A tyrosine stands out on this target's surface: a broad, flat ring with a polar tip, exposed on a helix beside an arginine, with a second tyrosine one turn further along. A binder can meet that patch with grease, with charge or with another flat group, and it isn't obvious which should suit it best.

The target is a type II toxin-antitoxin system toxin of the RelE/ParE family, from Bacillaceae, and the sequence shown may be one domain of it. The binder is a 71-residue minibinder. Structures and outcomes alike were computed, not measured in a lab.

Target sequence: MEEQYHRDWLAKDLPRIYRQLYQASAVSDPETAFHQLLQQLEQEIERLKRSPYQASKPLQHGRLAAQGYYACKWFSSPHIRGAKGAKPDMRLIYKYNEDHTCIYLKAVGFRHEPPPIYDEGEQRSDAFE

Starting binder: QELTEEEEKILKKFPKSFKKKFDKIKKGMTHEEYFDFVEELIELAAENNASISEVITLIKLVRKYYLKKKR

Backbone model:
């Protein structure tokens, strides 16, 4: 399956994540955290390519929902995953083309860090139209 | 240490000025130099249509050089 990225994925999203990990007081080793996050992204993207018909919940509101986008959700840290009541902190906004030969990776970021990744995603160009 | 064929192929996508910086970091770098280099790598990857897998490959290599000198 081919991968298509919005230009801001590398130009804005990854540099922002890198800076956010450095600024987080709970992150003692931001370089290792960033390396692990990149590996998680690679794993999640490969899973989405390998299993394109597995249900993720489609987005429910806004322009992204109207355009048919999904959110891939995962934990950036195993320590967060082990906490009771914890929710995934990472979001990857994506969709497939009609024949599932290409995945469009629109935006990636932390769920709650400003600017909100869903707001960033809404401002970016759509794909496959 | 010698670059793999894969790493060499990926680096061909990047400007010659960046490849010169890459040769320089093999001798070691400060924490600030490492941070700045990773940021530049990601920005150039976006400009040169590198895949996320290719970016991860180079970041792993840069981290290896950084950790070797840091200690």
């Amino acid at each position: 399956m081919e991968e298509q990225y919005h230009r801001d994925w590398l130009a804005k999203d990854l540099p922002r994540i890198y800076r956010q990990l450095y600024q987080a007081s709970a992150v003692s080793d931001p370089e290792t955290a960033f390396h692990q996050l990149l590996q998680q992204l690679e794993q999640e993207i490969e899973r989405l390519k390998r299993s394109p018909y597995q249900a993720s919940k489609p987005l429910q509101h806004g322009r992204l929902a109207a355009q048919g986008y999904y959110a891939c959700k995962w934990f950036s840290s195993p320590h967060i995953r082990g906490a009771k009541g914890a929710k995934p902190d990472m979001r990857l906004i994506y969709k497939y083309n009609e024949d599932h030969t290409c995945i469009y990776l629109k935006a990636v970021g932390f769920r709650h860090e400003p600017p909100p990744i869903y707001d960033e995603g809404e401002q970016r160009s759509d794909a496959f139209e | 240490q010698e670059l793999t064929e894969e790493e060499e192929k990926i680096l061909k996508k990047f400007p010659k000025s960046f490849k010169k910086k890459f040769d320089k970091i093999k001798k070691g770098m400060t924490h600030e130099e490492y941070f700045d280099f990773v940021e530049e790598l990601i920005e150039l990857a976006a400009e040169n249509n590198a895949s996320i897998s290719e970016v991860i490959t180079l970041i792993k290599l840069v981290r290896k050089y950084y950790l070797k000198k840091k200690r």

The tyrosine is the target's Y18, its neighbours R19 and Y22. In the starting model, binder helix 3 covers them with H31, F35, V38 and E39, while I42 and A46 reach the greasy stretch around L10, L14 and P15. Binder helix 4 lies along a second target helix, where I56, I59, K60 and R63 meet T32, H35, L38 and E42. Each step below mutated the template, meaning the best design so far.

### Step 1: positions 39 and 63

The mutations were E to P at position 39 and R to K at position 63. On helix 3, E39 lay against the target's Y18 and formed a salt bridge with R19. On helix 4, R63 hydrogen-bonded to T32 and rested on H35.

Relative to the template, the pair was predicted to leave the association with the target essentially unaltered, so the template stayed. P39 still touched Y18 but had lost the salt bridge, and K63 kept only H35. The binder's I59 and Y66 picked up contacts with H35 and E31, which may have offset the losses.

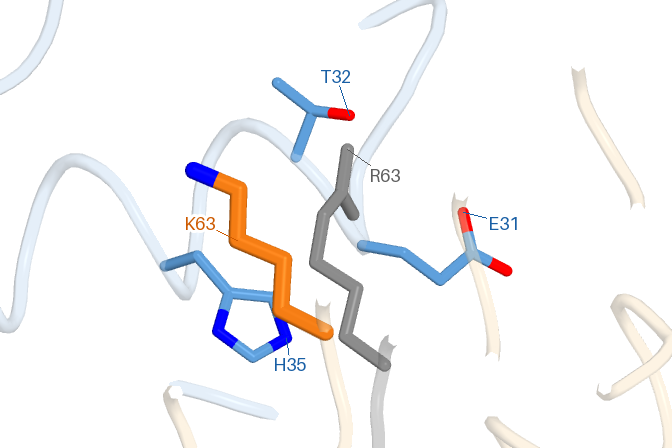
R to K at position 63, shown with the target's E31, T32 and H35; the old side chain is gray, the new one orange and the target's residues blue. These views use one predicted model apiece and draw its polar contacts as dashes; the text goes by what most predictions agree on, which may be fewer bonds.

### Step 2: position 39

Here E to S at position 39 was tried alone, again replacing the residue that touched Y18 and paired with R19.

Under the E to S variant, interaction with the target was predicted to be much the same, and the template was kept. S39 made only slight contact with Y18, and the binder's H31 switched its hydrogen bond from Y22 to E31. Serine is small and uncharged, so the original salt bridge was probably contributing little overall.

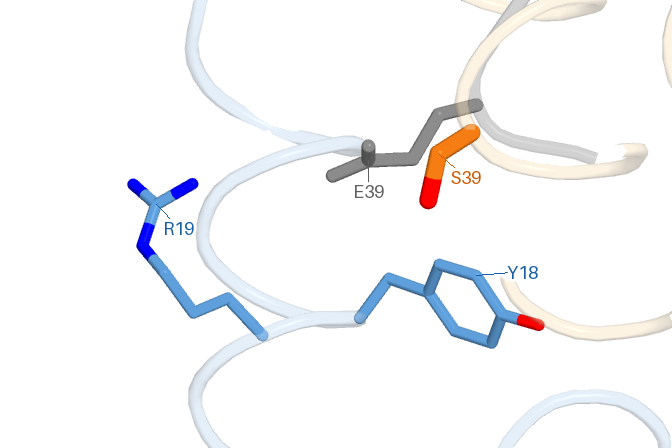
E to S at position 39, with the target's Y18 and R19.

### Step 3: position 69

The mutation was K to A at position 69, near the end of helix 4, where the lysine had no lasting contact with the target.

Predicted affinity for the K to A variant stayed about the same, and the template did not change. A69 made no lasting contact either. Elsewhere, Y34 gained a hydrogen bond to E31 and I52 lost its contact with Y5. The simplest reading is that this position lies outside the working interface.

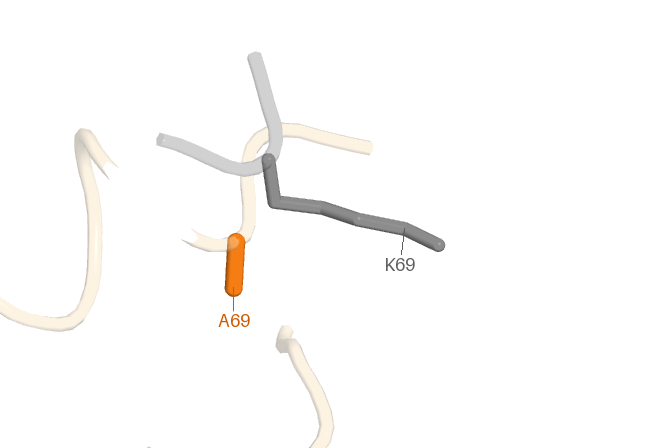
K to A at position 69, where no target residue is close enough to be drawn.

### Step 4: position 50

The mutation was A to E at position 50, in the loop between helices 3 and 4. A50 only grazed the target's L10.

Relative to the template, A to E was predicted to weaken the association with the target, so it was not carried forward. The model could not place E50 with confidence, so there are no new contacts to interpret. A larger, charged side chain is likely a poor neighbour for a leucine.

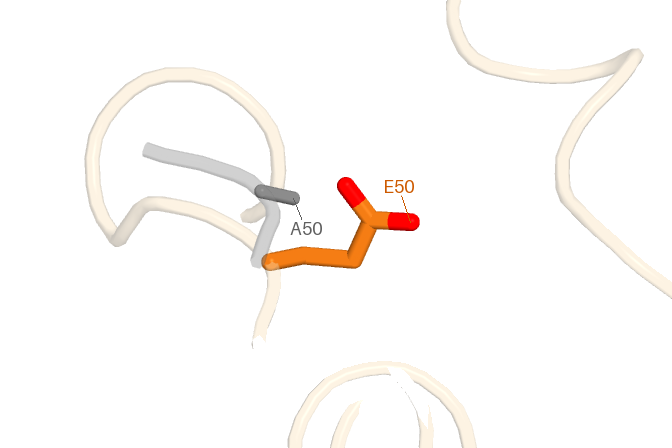
A to E at position 50, where no target residue is close enough to be drawn.

### Step 5: position 39

Position 39 came up again, this time with E to L. The template still had the glutamate, touching Y18 and salt-bridged to R19.

Under the E to L variant, interaction with the target was predicted to be strongly favoured, and this became the new template. L39 touched P15, Y18 and R19, although H31 lost its hydrogen bond to Y22. Leucine is greasy and bulkier than the serine or proline tried earlier, which probably suits P15 and the ring of Y18 better.

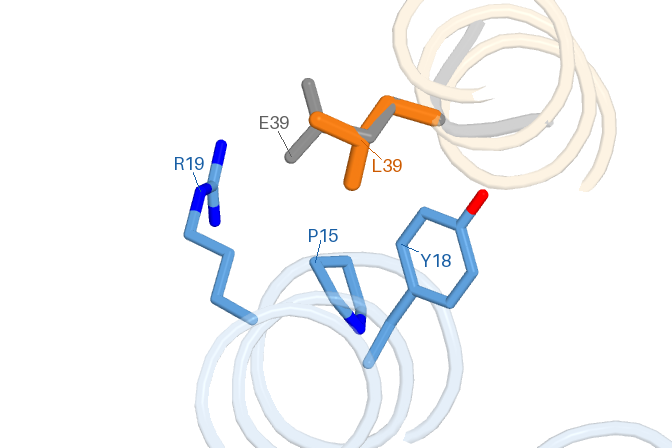
E to L at position 39, with the target's P15, Y18 and R19.

### Step 6: positions 43 and 52

The mutations were E to Q at position 43 and I to L at position 52. E43, on helix 3, made slight contact with R19. I52, at the start of helix 4, sat against Y5 and W9.

Predicted affinity for the double variant went up, and it became the template. Q43 touched R19 as lightly as before. L52 kept Y5 and W9, and its backbone gained a hydrogen bond to Y5, while R63 lost its bond to T32. The new contact points towards position 52, but the two mutations were never separated.

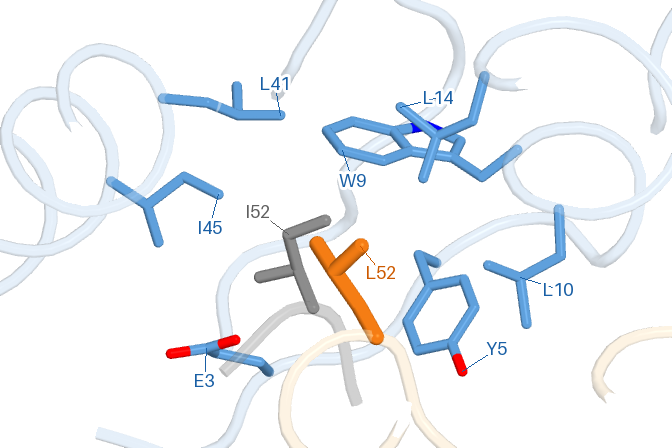
I to L at position 52, with the target's E3, Y5, W9, L10, L14, L41 and I45.

### Step 7: positions 38 and 52

The mutations were V to A at position 38 and L back to I at position 52. V38 rested on Y18, and L52 touched Y5 and W9, with its backbone bonded to Y5.

Relative to the template, the pair was predicted to weaken the association with the target by a large margin, and the template stayed. Neither new residue could be placed confidently. Isoleucine had served at position 52 in earlier templates, so the lost bulk at position 38 is the likelier culprit, though this step does not isolate it.

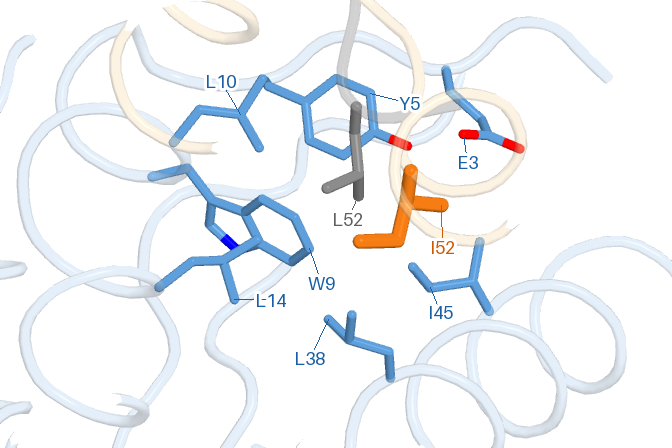
L to I at position 52, with the target's E3, Y5, W9, L10, L14, L38 and I45.

### Step 8: positions 35 and 39

The mutations were F to M at position 35 and L to F at position 39. F35 lay on Y18 and Y22, with its backbone hydrogen-bonded to Y18. L39 covered P15, Y18 and R19.

Under the double variant, interaction with the target was predicted to be strongly disfavoured, and the template was retained. M35 kept the backbone bond but touched only Y22 with its side chain. F39 held all three of L39's neighbours, and I42 let go of L10. Those small losses don't fully explain so large a drop.

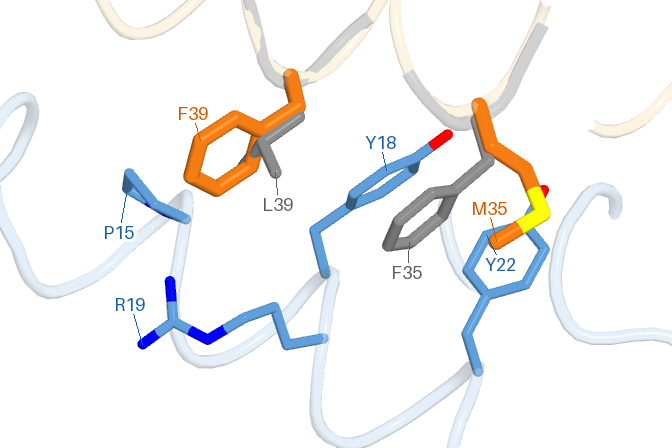
F to M at position 35 and L to F at position 39, with the target's P15, Y18, R19 and Y22.

### Step 9: position 34

The mutation was Y to L at position 34, on helix 3, where the tyrosine rested on the target's E31.

Predicted affinity for the Y to L variant went up, and it became the template. L34 still touched E31. Nearby, H31 gained a hydrogen bond to E31 and contacts with E31 and P30, while I42 and V55 lost L10 and I59 lost L38. The better-engaged histidine may account for the gain, since L34 itself touched nothing new.

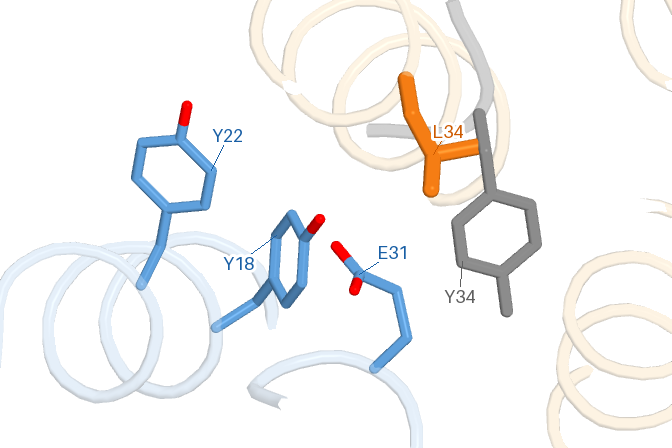
Y to L at position 34, with the target's Y18, Y22 and E31.

### Step 10: position 35

The mutation was F to R at position 35. In this template F35 touched Y18, R19 and Y22.

Relative to the template, F to R was predicted to leave the association with the target about as it was, so it was not adopted. R35 still lay along Y18 and Y22 but no longer touched R19, and H31 lost its packing against E31. Arginine's long side chain can lie against aromatic rings, which may be why it could stand in for phenylalanine.

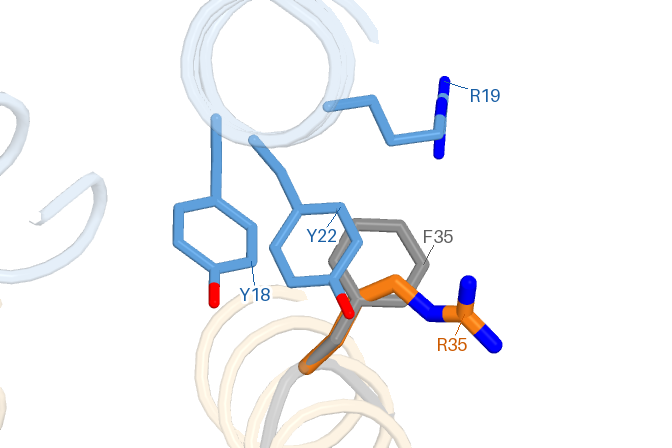
F to R at position 35, with the target's Y18, R19 and Y22.

### Step 11: positions 38 and 51

The mutations were V to F at position 38 and S to D at position 51. V38 rested on Y18; S51, in the loop, had no lasting contact.

Under the double variant, interaction with the target was predicted to be strongly disfavoured, and the template stayed. F38 touched both Y18 and E31, and D51 touched nothing lasting. However, H31 lost its hold on E31, as did R63. The larger ring at position 38 may have crowded its neighbours, though S to D can't be cleared of blame.

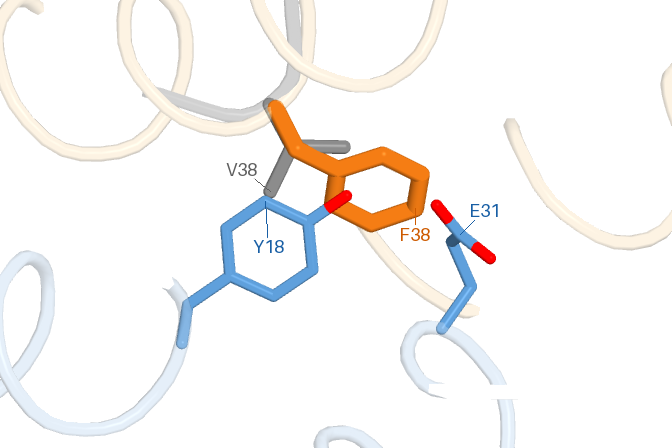
V to F at position 38, with the target's Y18 and E31.

### Step 12: positions 45, 46 and 59

Three mutations came together: A to V at position 45, A to E at position 46 and I to F at position 59. A45 grazed L10, A46 sat on L10 and A11, and I59 sat on F34 and H35.

Predicted affinity for the triple variant went down sharply, and the template was kept. V45 still grazed L10, E46 lost A11, and F59 exchanged H35 for L38. H31 and R63 also lost contacts with E31, and R63 its hydrogen bond to H35. A charge set among greasy residues at position 46 may have hurt, but no single mutation can be singled out.

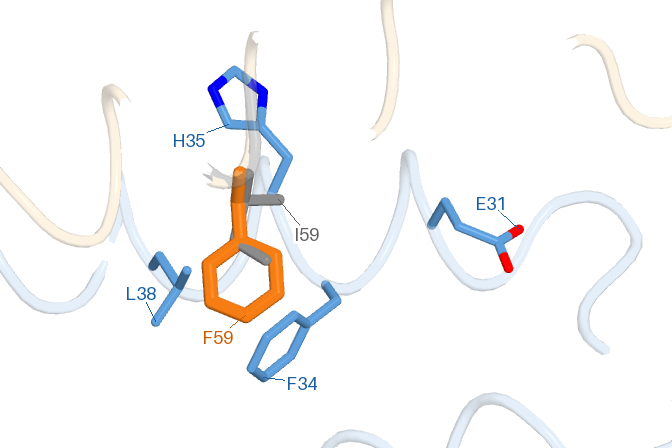
I to F at position 59, with the target's E31, F34, H35 and L38.

### Step 13: positions 35, 39 and 45

The mutations were F to K at position 35, L to F at position 39 and A to M at position 45. F35 touched Y18, R19 and Y22; L39 touched P15 and Y18; A45 grazed L10.

Relative to the template, the trio was predicted to weaken the association with the target, and it was dropped. K35 kept only Y22, F39 matched L39's contacts, and M45 had no lasting one. H31 left P30 and E31 for a hydrogen bond to Y22, and I59 gained L38. The reduced cover over Y18 may have contributed, but the three effects can't be separated.

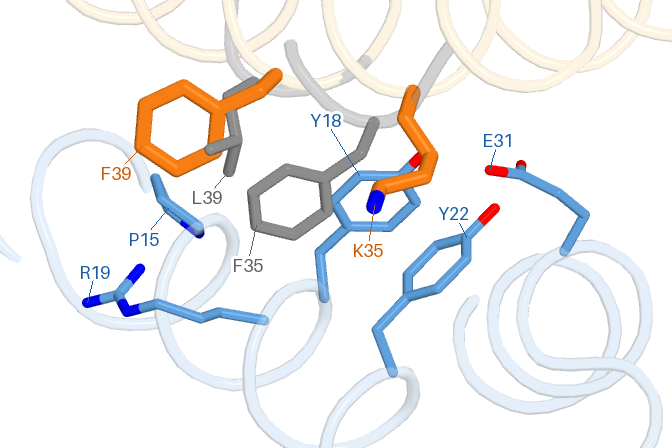
F to K at position 35 and L to F at position 39, with the target's P15, Y18, R19, Y22 and E31.

### Step 14: positions 35, 63 and 67

The mutations were F to R at position 35, R to I at position 63 and L to K at position 67. F35 touched Y18, R19 and Y22. R63 touched E31, T32 and H35, with hydrogen bonds to the last two. L67, further along helix 4, had no lasting contact.

Under the triple variant, interaction with the target was predicted to be favoured, and it became the template. R35 kept Y18 and Y22, and I63 kept E31 and H35. K67 formed a salt bridge with D29 and a hydrogen bond to T32, while A46 lost A11 and L52 lost W9. Since F to R alone had changed little, the opposite charges of K67 and D29 are a likely source of the gain, though not a proven one.

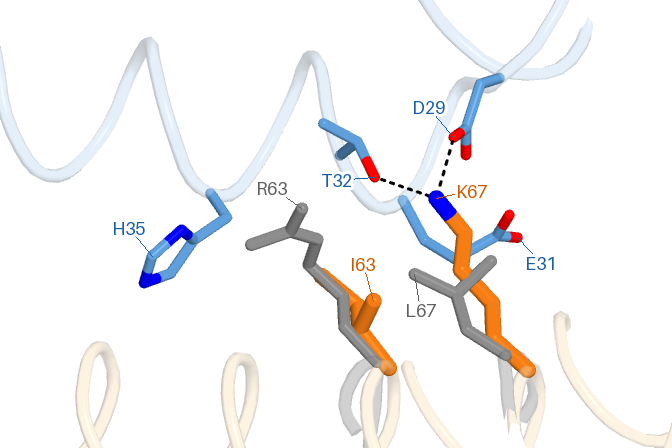
R to I at position 63 and L to K at position 67, with the target's D29, E31, T32 and H35.

### Step 15: positions 31, 38 and 62

The mutations were H to K at position 31, V to I at position 38 and V to A at position 62. H31 touched Y22 and P30 and hydrogen-bonded to E31; V38 rested on Y18; V62 had no lasting contact.

Predicted affinity for the triple variant went down, so the template stayed. K31 formed salt bridges with D29 and E31 but gave up Y22 and P30. I38 added F34 to Y18, A62 touched nothing lasting, and S53 gained a hydrogen bond to E42. Losing the histidine's flat ring beside Y22 may have cost more than the new charge pairs returned, but the mutations were not tested apart.

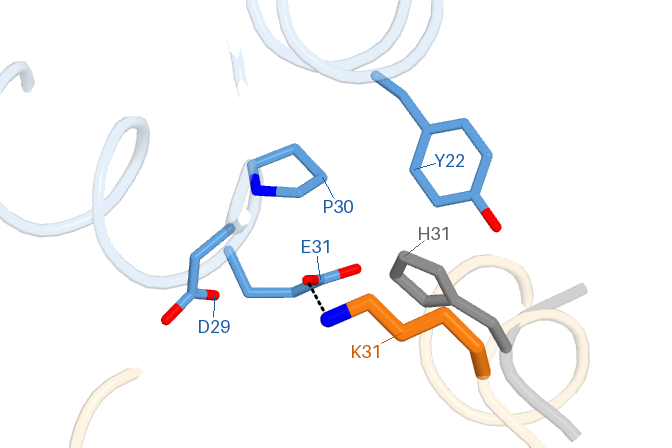
H to K at position 31, with the target's Y22, D29, P30 and E31.

### Step 16: position 60

The mutation was K to G at position 60, on helix 4, where the lysine lay against H35.

Relative to the template, K to G was predicted to leave the association with the target nearly unchanged, and it was not adopted. G60 made only passing contact with H35, while the backbone of I56 gained a hydrogen bond to that residue. The lysine's side chain was probably adding little.

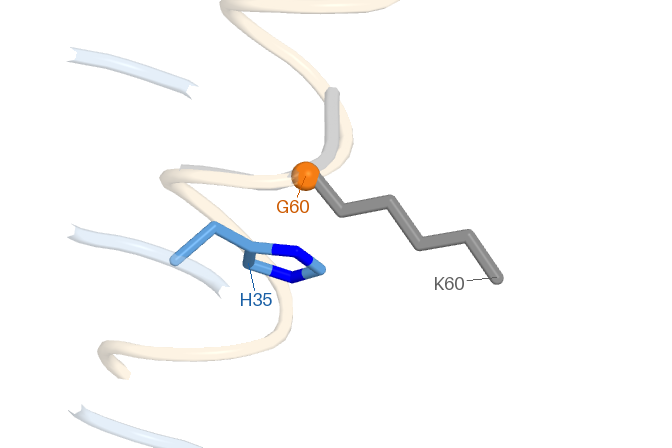
K to G at position 60, with the target's H35.

### The best design

The best design overall was the one from step 14, predicted to bind far better than the starting design, with a confidently modelled interface.

Final binder: QELTEEEEKILKKFPKSFKKKFDKIKKGMTHEELRDFVLELIQLAAENNASLSEVITLIKLVIKYYKKKKR

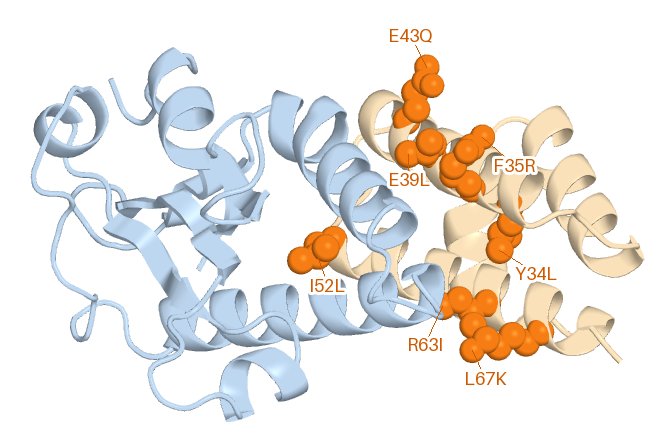
The whole final complex, with the target pale blue, the binder pale orange and the side chains that differ from the start shown as orange spheres.

### What this target wants from a binder

The predictions favor a greasy helix 3 against Y18 and its neighbours. Position 39 gives the clearest lesson: leucine, covering P15, Y18 and R19, far outdid glutamate, while serine merely matched it. Phenylalanine there appeared only in losing combinations, so it is doubtful rather than excluded. Position 38 seems to want valine's middling size, since alanine, phenylalanine and isoleucine all came with losses, though never alone. Position 35 accepts phenylalanine or arginine across Y18 and Y22; methionine and lysine fared poorly in company.

At the edge, leucine at position 34 was favored over tyrosine, and histidine at position 31 is worth keeping near Y22, P30 and E31. I42 and I56 were never varied, but their contacts with L14, P15, F34 and L38 suggest greasy side chains belong there.

On helix 4, leucine at position 52 and isoleucine at positions 59 and 63 fit the modelled surface, with less certainty because their changes came in groups. A lysine at position 67 can reach D29 and T32. Positions 60 and 69 look free to vary.

What to avoid is a glutamate at position 50, and probably one at position 46, close to L10. A salt bridge is also no guarantee of a gain: the one to R19 was easily given up, while the one to D29 arrived with an improvement.